The target is a DUF86 domain-containing protein from the FCB group.

Target sequence: MSVRSDAIFVLHILDAADKIAAYVKDLSEDAFRERSMVHDAVIRQIEIIGEATKNLSPEFRASHSAIPWGDMAGMRDKLIHGYMGVDLQAVWDTARDDVPALSSYLRRVVGSGEGSNGT

Starting nanobody (the binder), numbered sequentially along the chain: QVQLQESGGGLVQAGGSLRLSCAASGSLSSFNVLGWYRQAPGKLRELVAAIDRSGRTYYADSVKGRFTISRDNAKNTVYLQMNSLKAEDTAVYYCNADKRQDLDLLDYWGQGTQVTVSS

Backbone model:
Amino acid sequence: MSVRSDAIFVLHILDAADKIAAYVKDLSEDAFRERSMVHDAVIRQIEIIGEATKNLSPEFRASHSAIPWGDMAGMRDKLIHGYMGVDLQAVWDTARDDVPALSSYLRRVVGSGEGSNGT
Amino acid sequence: QVQLQESGGGLVQAGGSLRLSCAASGSLSSFNVLGWYRQAPGKLRELVAAIDRSGRTYYADSVKGRFTISRDNAKNTVYLQMNSLKAEDTAVYYCNADKRQDLDLLDYWGQGTQVTVSS
């Protein structure tokens, strides 16, 4: 059993999401497709998000059921097609749509109850 | 191998303040999330506060508005300022840092420092 709180894994997800946003900032899809180091960096962060999601407690996932946790845990599997390699369209869509949506939700979770100035 | 060492614990009257310090033998910037946990007698260890590399913080509901986590990368030290202390804050406080290595998270823990709040 992990000794880490769900909040720790949420912070790791947010860090990975920040990196993905930085990696694809100001890129068109065509520019993204031409930059193999960027694909690899994005895929690595997507894998980190998936692993962190798997470590969230069932209780946490149940209390935040608006998130499709199964899809988040399986993000990497959507990107790999066996011997066919990486689905770059899926990587791009995940980086530009799915990850920002997850990030937006989880920022509110970490910041919930923050009416105070002490943070 | 990184080592973490807590200091600043002790006996304090209810309503008082303490500042815990956690010195790291290596660079704090190499860690993804830094945190303080506590464990009271007969209870499970619980996350009290966390701070990530971007400065995002998390606080347990029981300490929000009273405790502040901060970091000083130049001194390789993370702090927990504890104000308005209550008897229920009595616990051993542990510094924690984690570091992502590929898909794994490596944990580093201090030895703990006792905080005792007398009524």

All structures and outcomes here come from computation, not from measurement.

## Mutant 1: R53W+D107T

The change is R53W+D107T, and the predicted hold on the target is looser. In the binder's CDR2, R53 sits near the like-charged target K19, whereas tryptophan only grazes target D15. In CDR3, T107 gives up the salt bridge to target R4, and binder L105 loses its packing against target R4 and F9. Binder N32 gains a hydrogen bond to target D15, but the starting nanobody remains the working design.

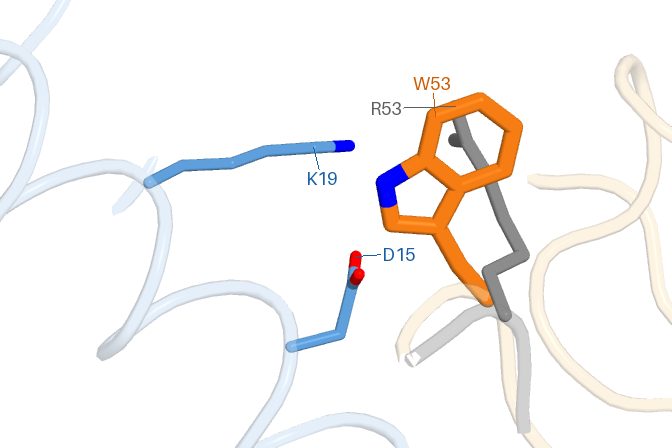
R53W near target D15 and K19, with the old side chain in gray, the new one in orange and target residues in blue. Here and below, any dashes link polar atoms that lie close in one sampled model; the discussion ignores those that don't recur across predictions.

## Mutant 2: D98L

Relative to the working design, D98L is predicted to bind far worse. D98, in the binder's CDR3, forms a salt bridge with target R4 and a hydrogen bond with target H12. Leucine is similar in size but can make neither, and the mutant has no reliable predicted binding mode. The carboxylate looks like an anchor.

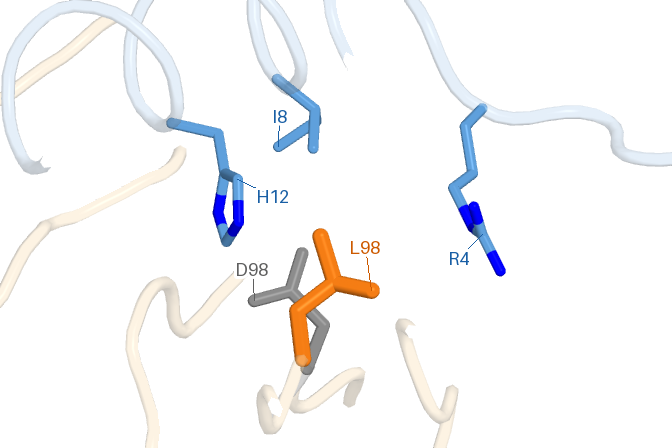
D98L with target R4, I8 and H12.

## Mutant 3: D107T

Carrying D107T alone, the binder is expected to bind about as before. Threonine merely brushes target R4, and binder L105 again loses packing. New links may compensate: binder N32 hydrogen-bonds to target D15, and binder D102 pairs with target R44. D107 stays, and mutant 1's decline now seems attributable to R53W, alone or in combination.

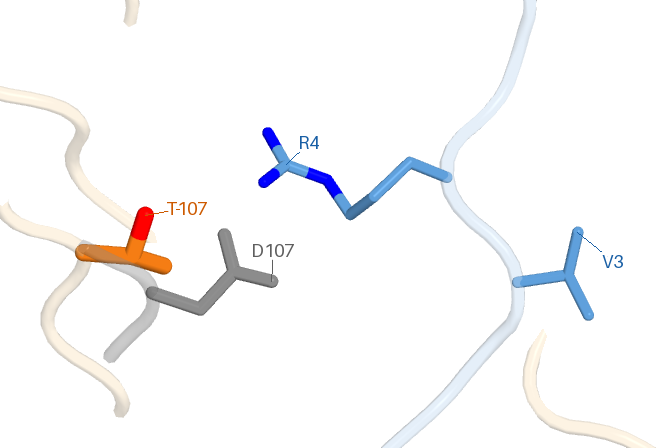
D107T beside target V3 and R4.

## Mutant 4: Y59W+D98E

The model suggests that Y59W+D98E leaves affinity far lower than before. Binder Y59, in CDR2, has no consistent contact, while tryptophan reaches target G115 and S116. E98 keeps the bonds to target R4 and H12, but the binder shifts position and loses packing against target S5 and F9. The longer acid or the bulkier ring could be displacing it, and this pair cannot distinguish them.

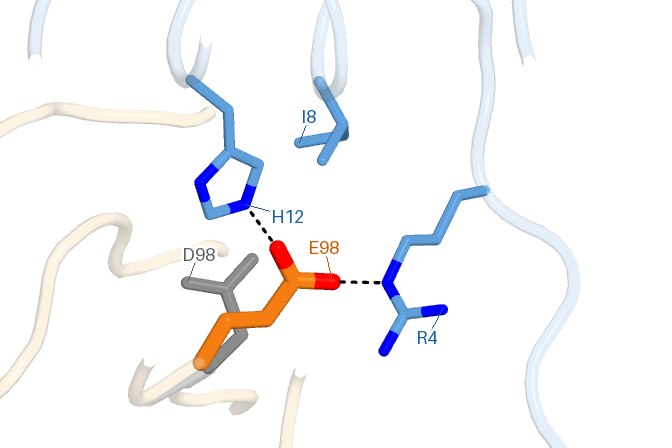
D98E with target R4, I8 and H12.

## Mutant 5: R56N

With R56N, predicted binding improves. R56, in the binder's CDR2, forms a salt bridge with target D18 but also brings positive charge close to target R107. Asparagine keeps the packing against target L14 and hydrogen-bonds to both D18 and R107. A neutral amide can donate to the acid and accept from the arginine without repelling either, which plausibly explains the gain.

Binder S54 and N32 also gain hydrogen bonds, to target D18 and D15 respectively. The improvement comes even though binder D107 loses its salt bridge and binder D52 now lies near the like-charged target D18. This becomes the working design.

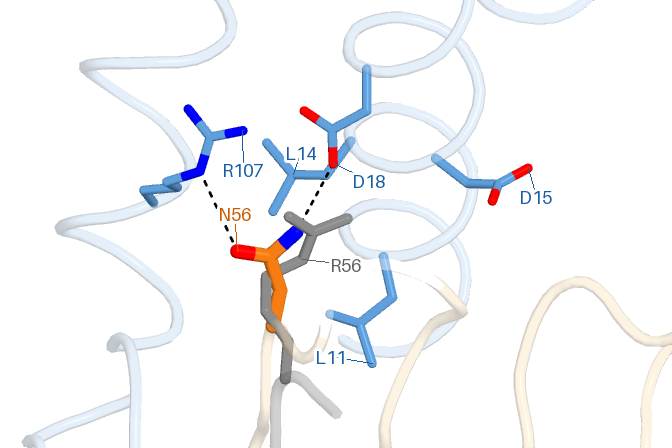
R56N among target L11, L14, D15, D18 and R107.

## Mutant 6: S54G+R100E

Next comes S54G+R100E, and the computed grip on the target is tighter. Glycine at binder position 54 gives up serine's hydrogen bond to target D18. In CDR3, E100 rests against target I48 just as arginine did, so the charge reversal brings no evident new partner.

The gains appear elsewhere: binder D52 meets target L11, L105 recovers target F9, and D107 regains its salt bridge to target R4, although D102 loses a backbone hydrogen bond to target R44. The loops may be settling better, but neither substitution can be credited alone. Both join N56 in the working design.

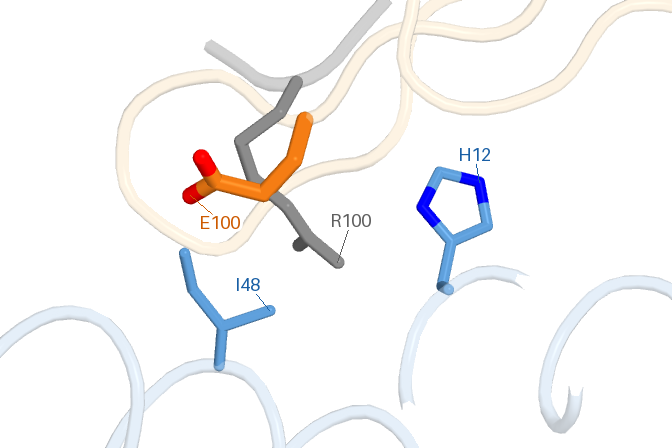
R100E near target H12 and I48.

## Mutant 7: R53N

Compared with the working design, R53N is predicted to bind worse. By now, binder R53 forms a salt bridge with target D15, and asparagine offers only a backbone hydrogen bond in its place. Binder Y58 also loses target V110, and L105 its packing against target R4. The charge pair seems worth the proximity to target K19, so R53 stays.

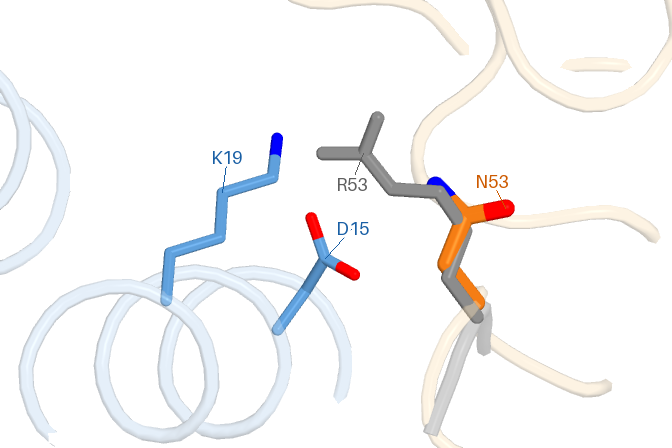
R53N with target D15 and K19.

## Mutant 8: D52P

Given D52P, the binder is predicted to bind much less readily. D52, in the binder's CDR2, lies against target L11 and D15, close to the like-charged D18. Proline removes that charge but keeps only the L11 contact, and neighboring binder R53 loses its salt bridge to target D15. Aspartate may help shape this loop in a way that a rigid proline cannot.

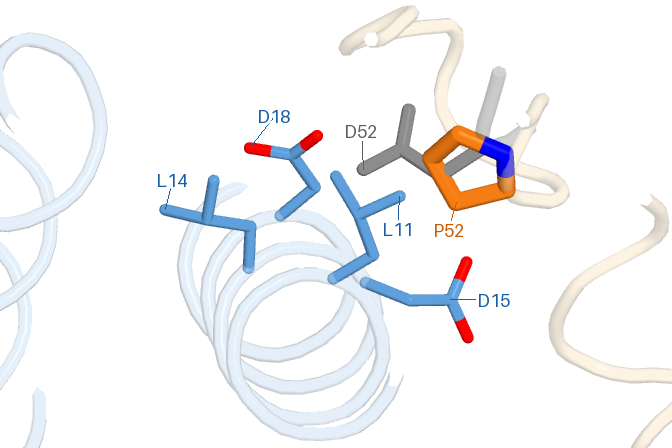
D52P facing target L11, L14, D15 and D18.

## Mutant 9: N56I+Y58L

Modelling puts the affinity of N56I+Y58L far below that of the working design. Isoleucine cannot make binder N56's hydrogen bonds to target D18 and R107, and it sits only loosely against the surface. Leucine at CDR2 position 58 keeps tyrosine's contacts with target A7 and V110 and adds L11. Binder R53's salt bridge and L103's contact with target I48 both disappear. Either substitution could be responsible.

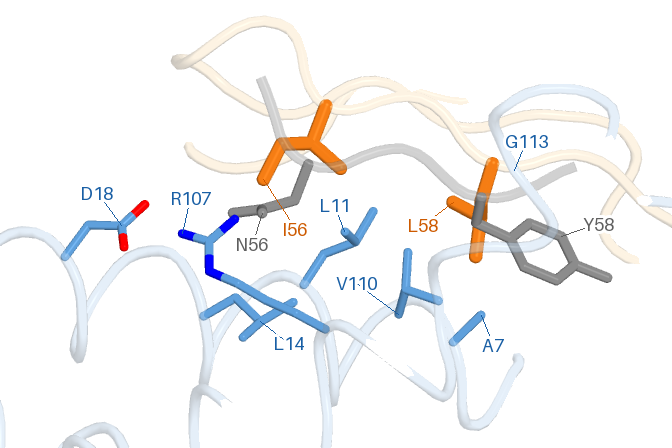
N56I+Y58L with target A7, L11, L14, D18, R107 and V110.

## Mutant 10: L106W

With L106W, computed binding holds steady. Leucine and tryptophan alike only skim target R4 from this CDR3 position, so the larger ring apparently finds little to engage. A new hydrogen bond from binder K64 to the backbone of target G111 brings no clear benefit, and the working design keeps L106.

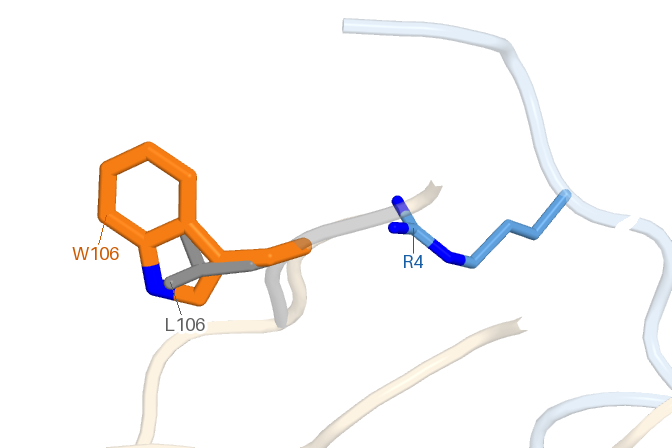
L106W beside target R4.

## Mutant 11: R53L+G54E

Here the change is R53L+G54E, and the modelled hold is much looser. Leucine forfeits binder R53's salt bridge to target D15. Where glycine hardly meets target D18, glutamate presses against both D15 and D18. Removing a positive charge and adding a negative one probably suits this acidic patch poorly, though the two effects are not separated. Neither is kept.

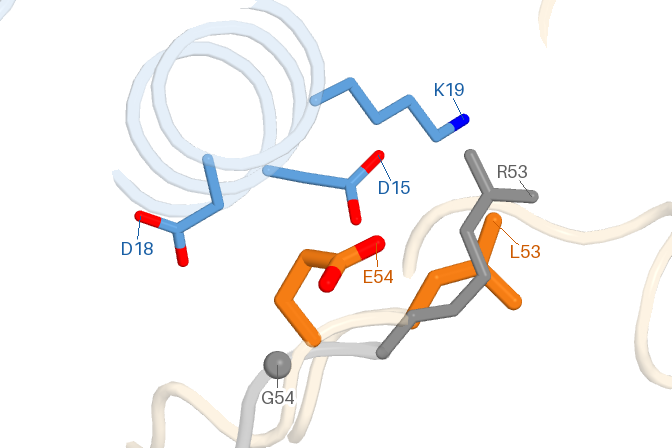
R53L+G54E opposite target D15, D18 and K19.

## Mutant 12: D52Y

Against the working design, D52Y is expected to bind far worse. Tyrosine keeps the contact with target D15 and trades L11 for L14. Meanwhile, binder R53 loses its salt bridge to target D15, and N56 its hydrogen bond to target R107. As with proline, replacing the aspartate seems to upset neighboring CDR2 contacts, outweighing any relief of charge repulsion.

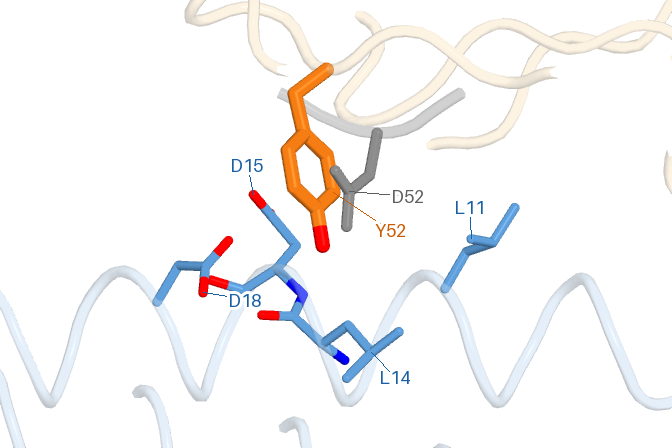
D52Y among target L11, L14, D15 and D18.

## Mutant 13: L105V+D107K

Bearing L105V+D107K, the binder is expected to bind less readily. Binder L105 nestles against target R4, F9 and H12 and makes a backbone hydrogen bond to R4, whereas the shorter valine retains only H12. Lysine at 107 cannot pair with target R4, and binder D98 loses its salt bridge to that arginine too. Lost packing and reversed charge may both contribute, and both substitutions are dropped.

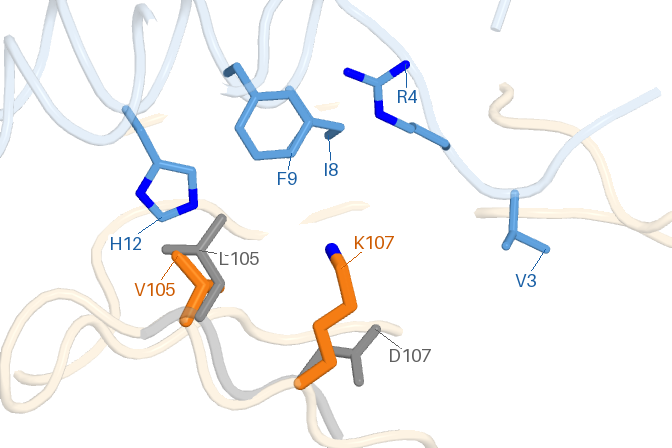
L105V+D107K with target V3, R4, I8, F9 and H12.

## Mutant 14: N56R+D98I

The prediction for N56R+D98I is much lower affinity than before. No dependable complex emerges, so the new contacts cannot be read. Arginine reverses mutant 5's substitution at binder position 56, and isoleucine removes the carboxylate that engages target R4 and H12. Since the starting nanobody docks with R56, while D98L alone gives no reliable placement, D98I is the likelier cause.

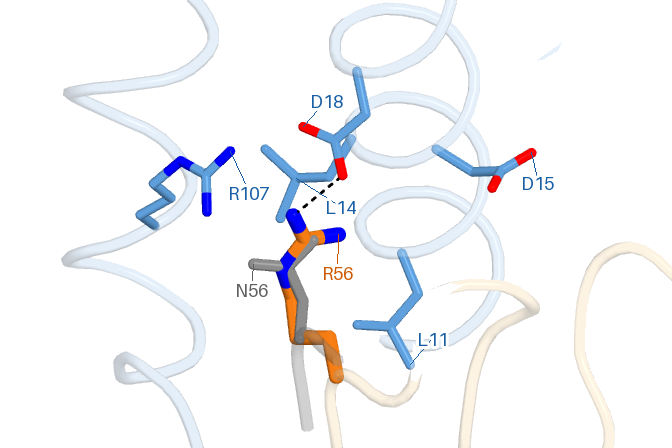
N56R near target L11, L14, D15, D18 and R107.

## Mutant 15: N32K+D52Y

With N32K+D52Y, predicted binding weakens sharply, and the binder's placement is too uncertain to interpret. N32, in the binder's CDR1, normally touches target H12 and hydrogen-bonds to target D15. Lysine could in principle pair with that acid, but it does not rescue D52Y, which is already costly alone. The effect of N32K by itself remains unknown.

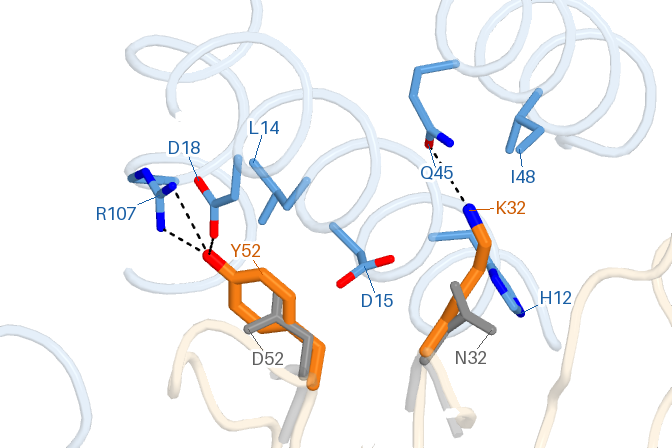
N32K+D52Y with target H12, L14, D15 and D18.

## Mutant 16: Y58L

This time the change is Y58L alone, and the predicted grip is much looser. Leucine still meets target A7 and V110 and adds L11, while binder V33, Y37 and L47 gain contacts around target S5 and I8. In CDR3, however, L103 loses target I48 and L105 its packing against target R4. The local contacts do not explain so large a drop, but the tyrosine ring may set how the whole binder sits. Y58L could therefore account for much of mutant 9's decline.

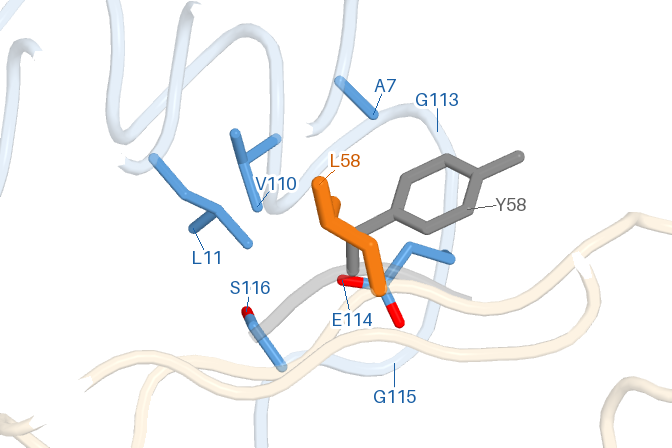
Y58L near target A7, L11 and V110.

## Mutant 17: N56G

Relative to the working design, N56G is predicted to bind far worse. Glycine makes no lasting contact, giving up the packing against target L14 and the hydrogen bonds to D18 and R107. Binder R53's salt bridge goes too. This suggests that asparagine contributes through its own interactions, beyond simply removing arginine's charge.

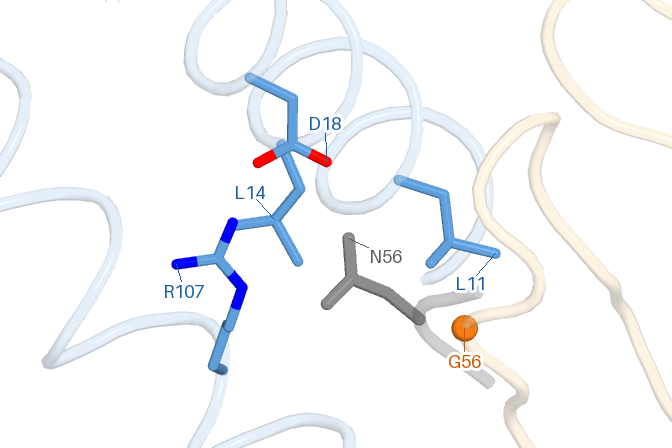
N56G with target L11, L14, D18 and R107.

## Mutant 18: D107Y

With D107Y in place, the binder is predicted to bind less readily. Tyrosine lies against target R4 instead of forming a salt bridge. Binder D98 loses its hydrogen bond to target H12, and D52 and L105 lose packing, despite gains around target S5 and I8. Because D107T is tolerated in the starting nanobody, the ring's bulk may matter more than the missing charge. D107 stays.

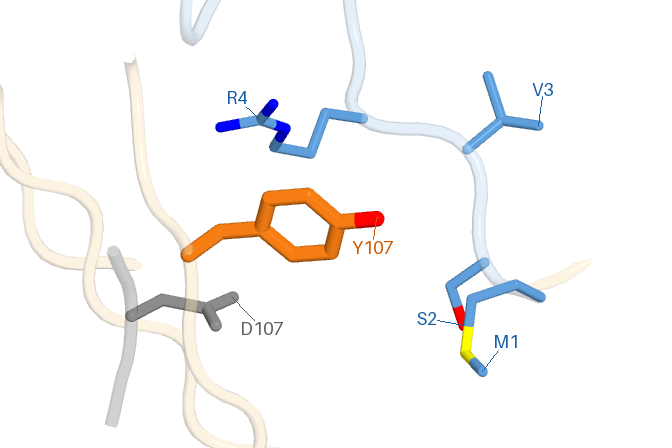
D107Y beside target M1, S2, V3 and R4.

## What this target wants

The best design is mutant 6, carrying S54G+R56N+R100E, with a confidently modelled interface and better predicted binding than the start.

Final sequence: QVQLQESGGGLVQAGGSLRLSCAASGSLSSFNVLGWYRQAPGKLRELVAAIDRGGNTYYADSVKGRFTISRDNAKNTVYLQMNSLKAEDTAVYYCNADKEQDLDLLDYWGQGTQVTVSS

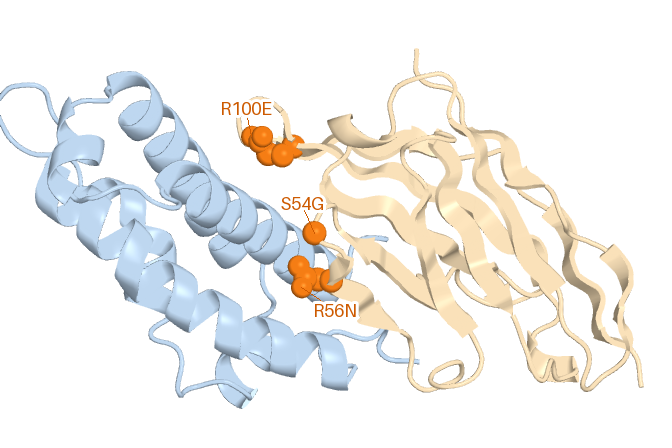
The final complex, with the target in pale blue, the binder in pale orange and the side chains that differ from the start as orange spheres.

In the binder's CDR3, the predictions favor aspartate at 98 to engage target R4 and H12, and leucine at 105 against R4, F9 and H12, though L105 is only tested within a pair. Position 107 does well with a small acid or polar residue, and 106 tolerates extra bulk. Binder E100 and L103 cover target I48, while N32 and V33 in CDR1 meet target H12.

In CDR2, they favor a neutral amide at 56 between target D18 and R107, arginine at 53 for target D15, aspartate at 52, and tyrosine at 58 over target A7 and V110. Glycine at 54 and glutamate at 100 are supported only together.

The predictions argue against hydrophobic replacements at 98, proline or tyrosine at 52, glycine at 56, leucine at 58, tyrosine at 107, and making CDR2 more acidic opposite target D15 and D18. A nearby like charge is not by itself a reason to substitute: every mutant that replaces binder D52 or R53 is predicted to bind worse.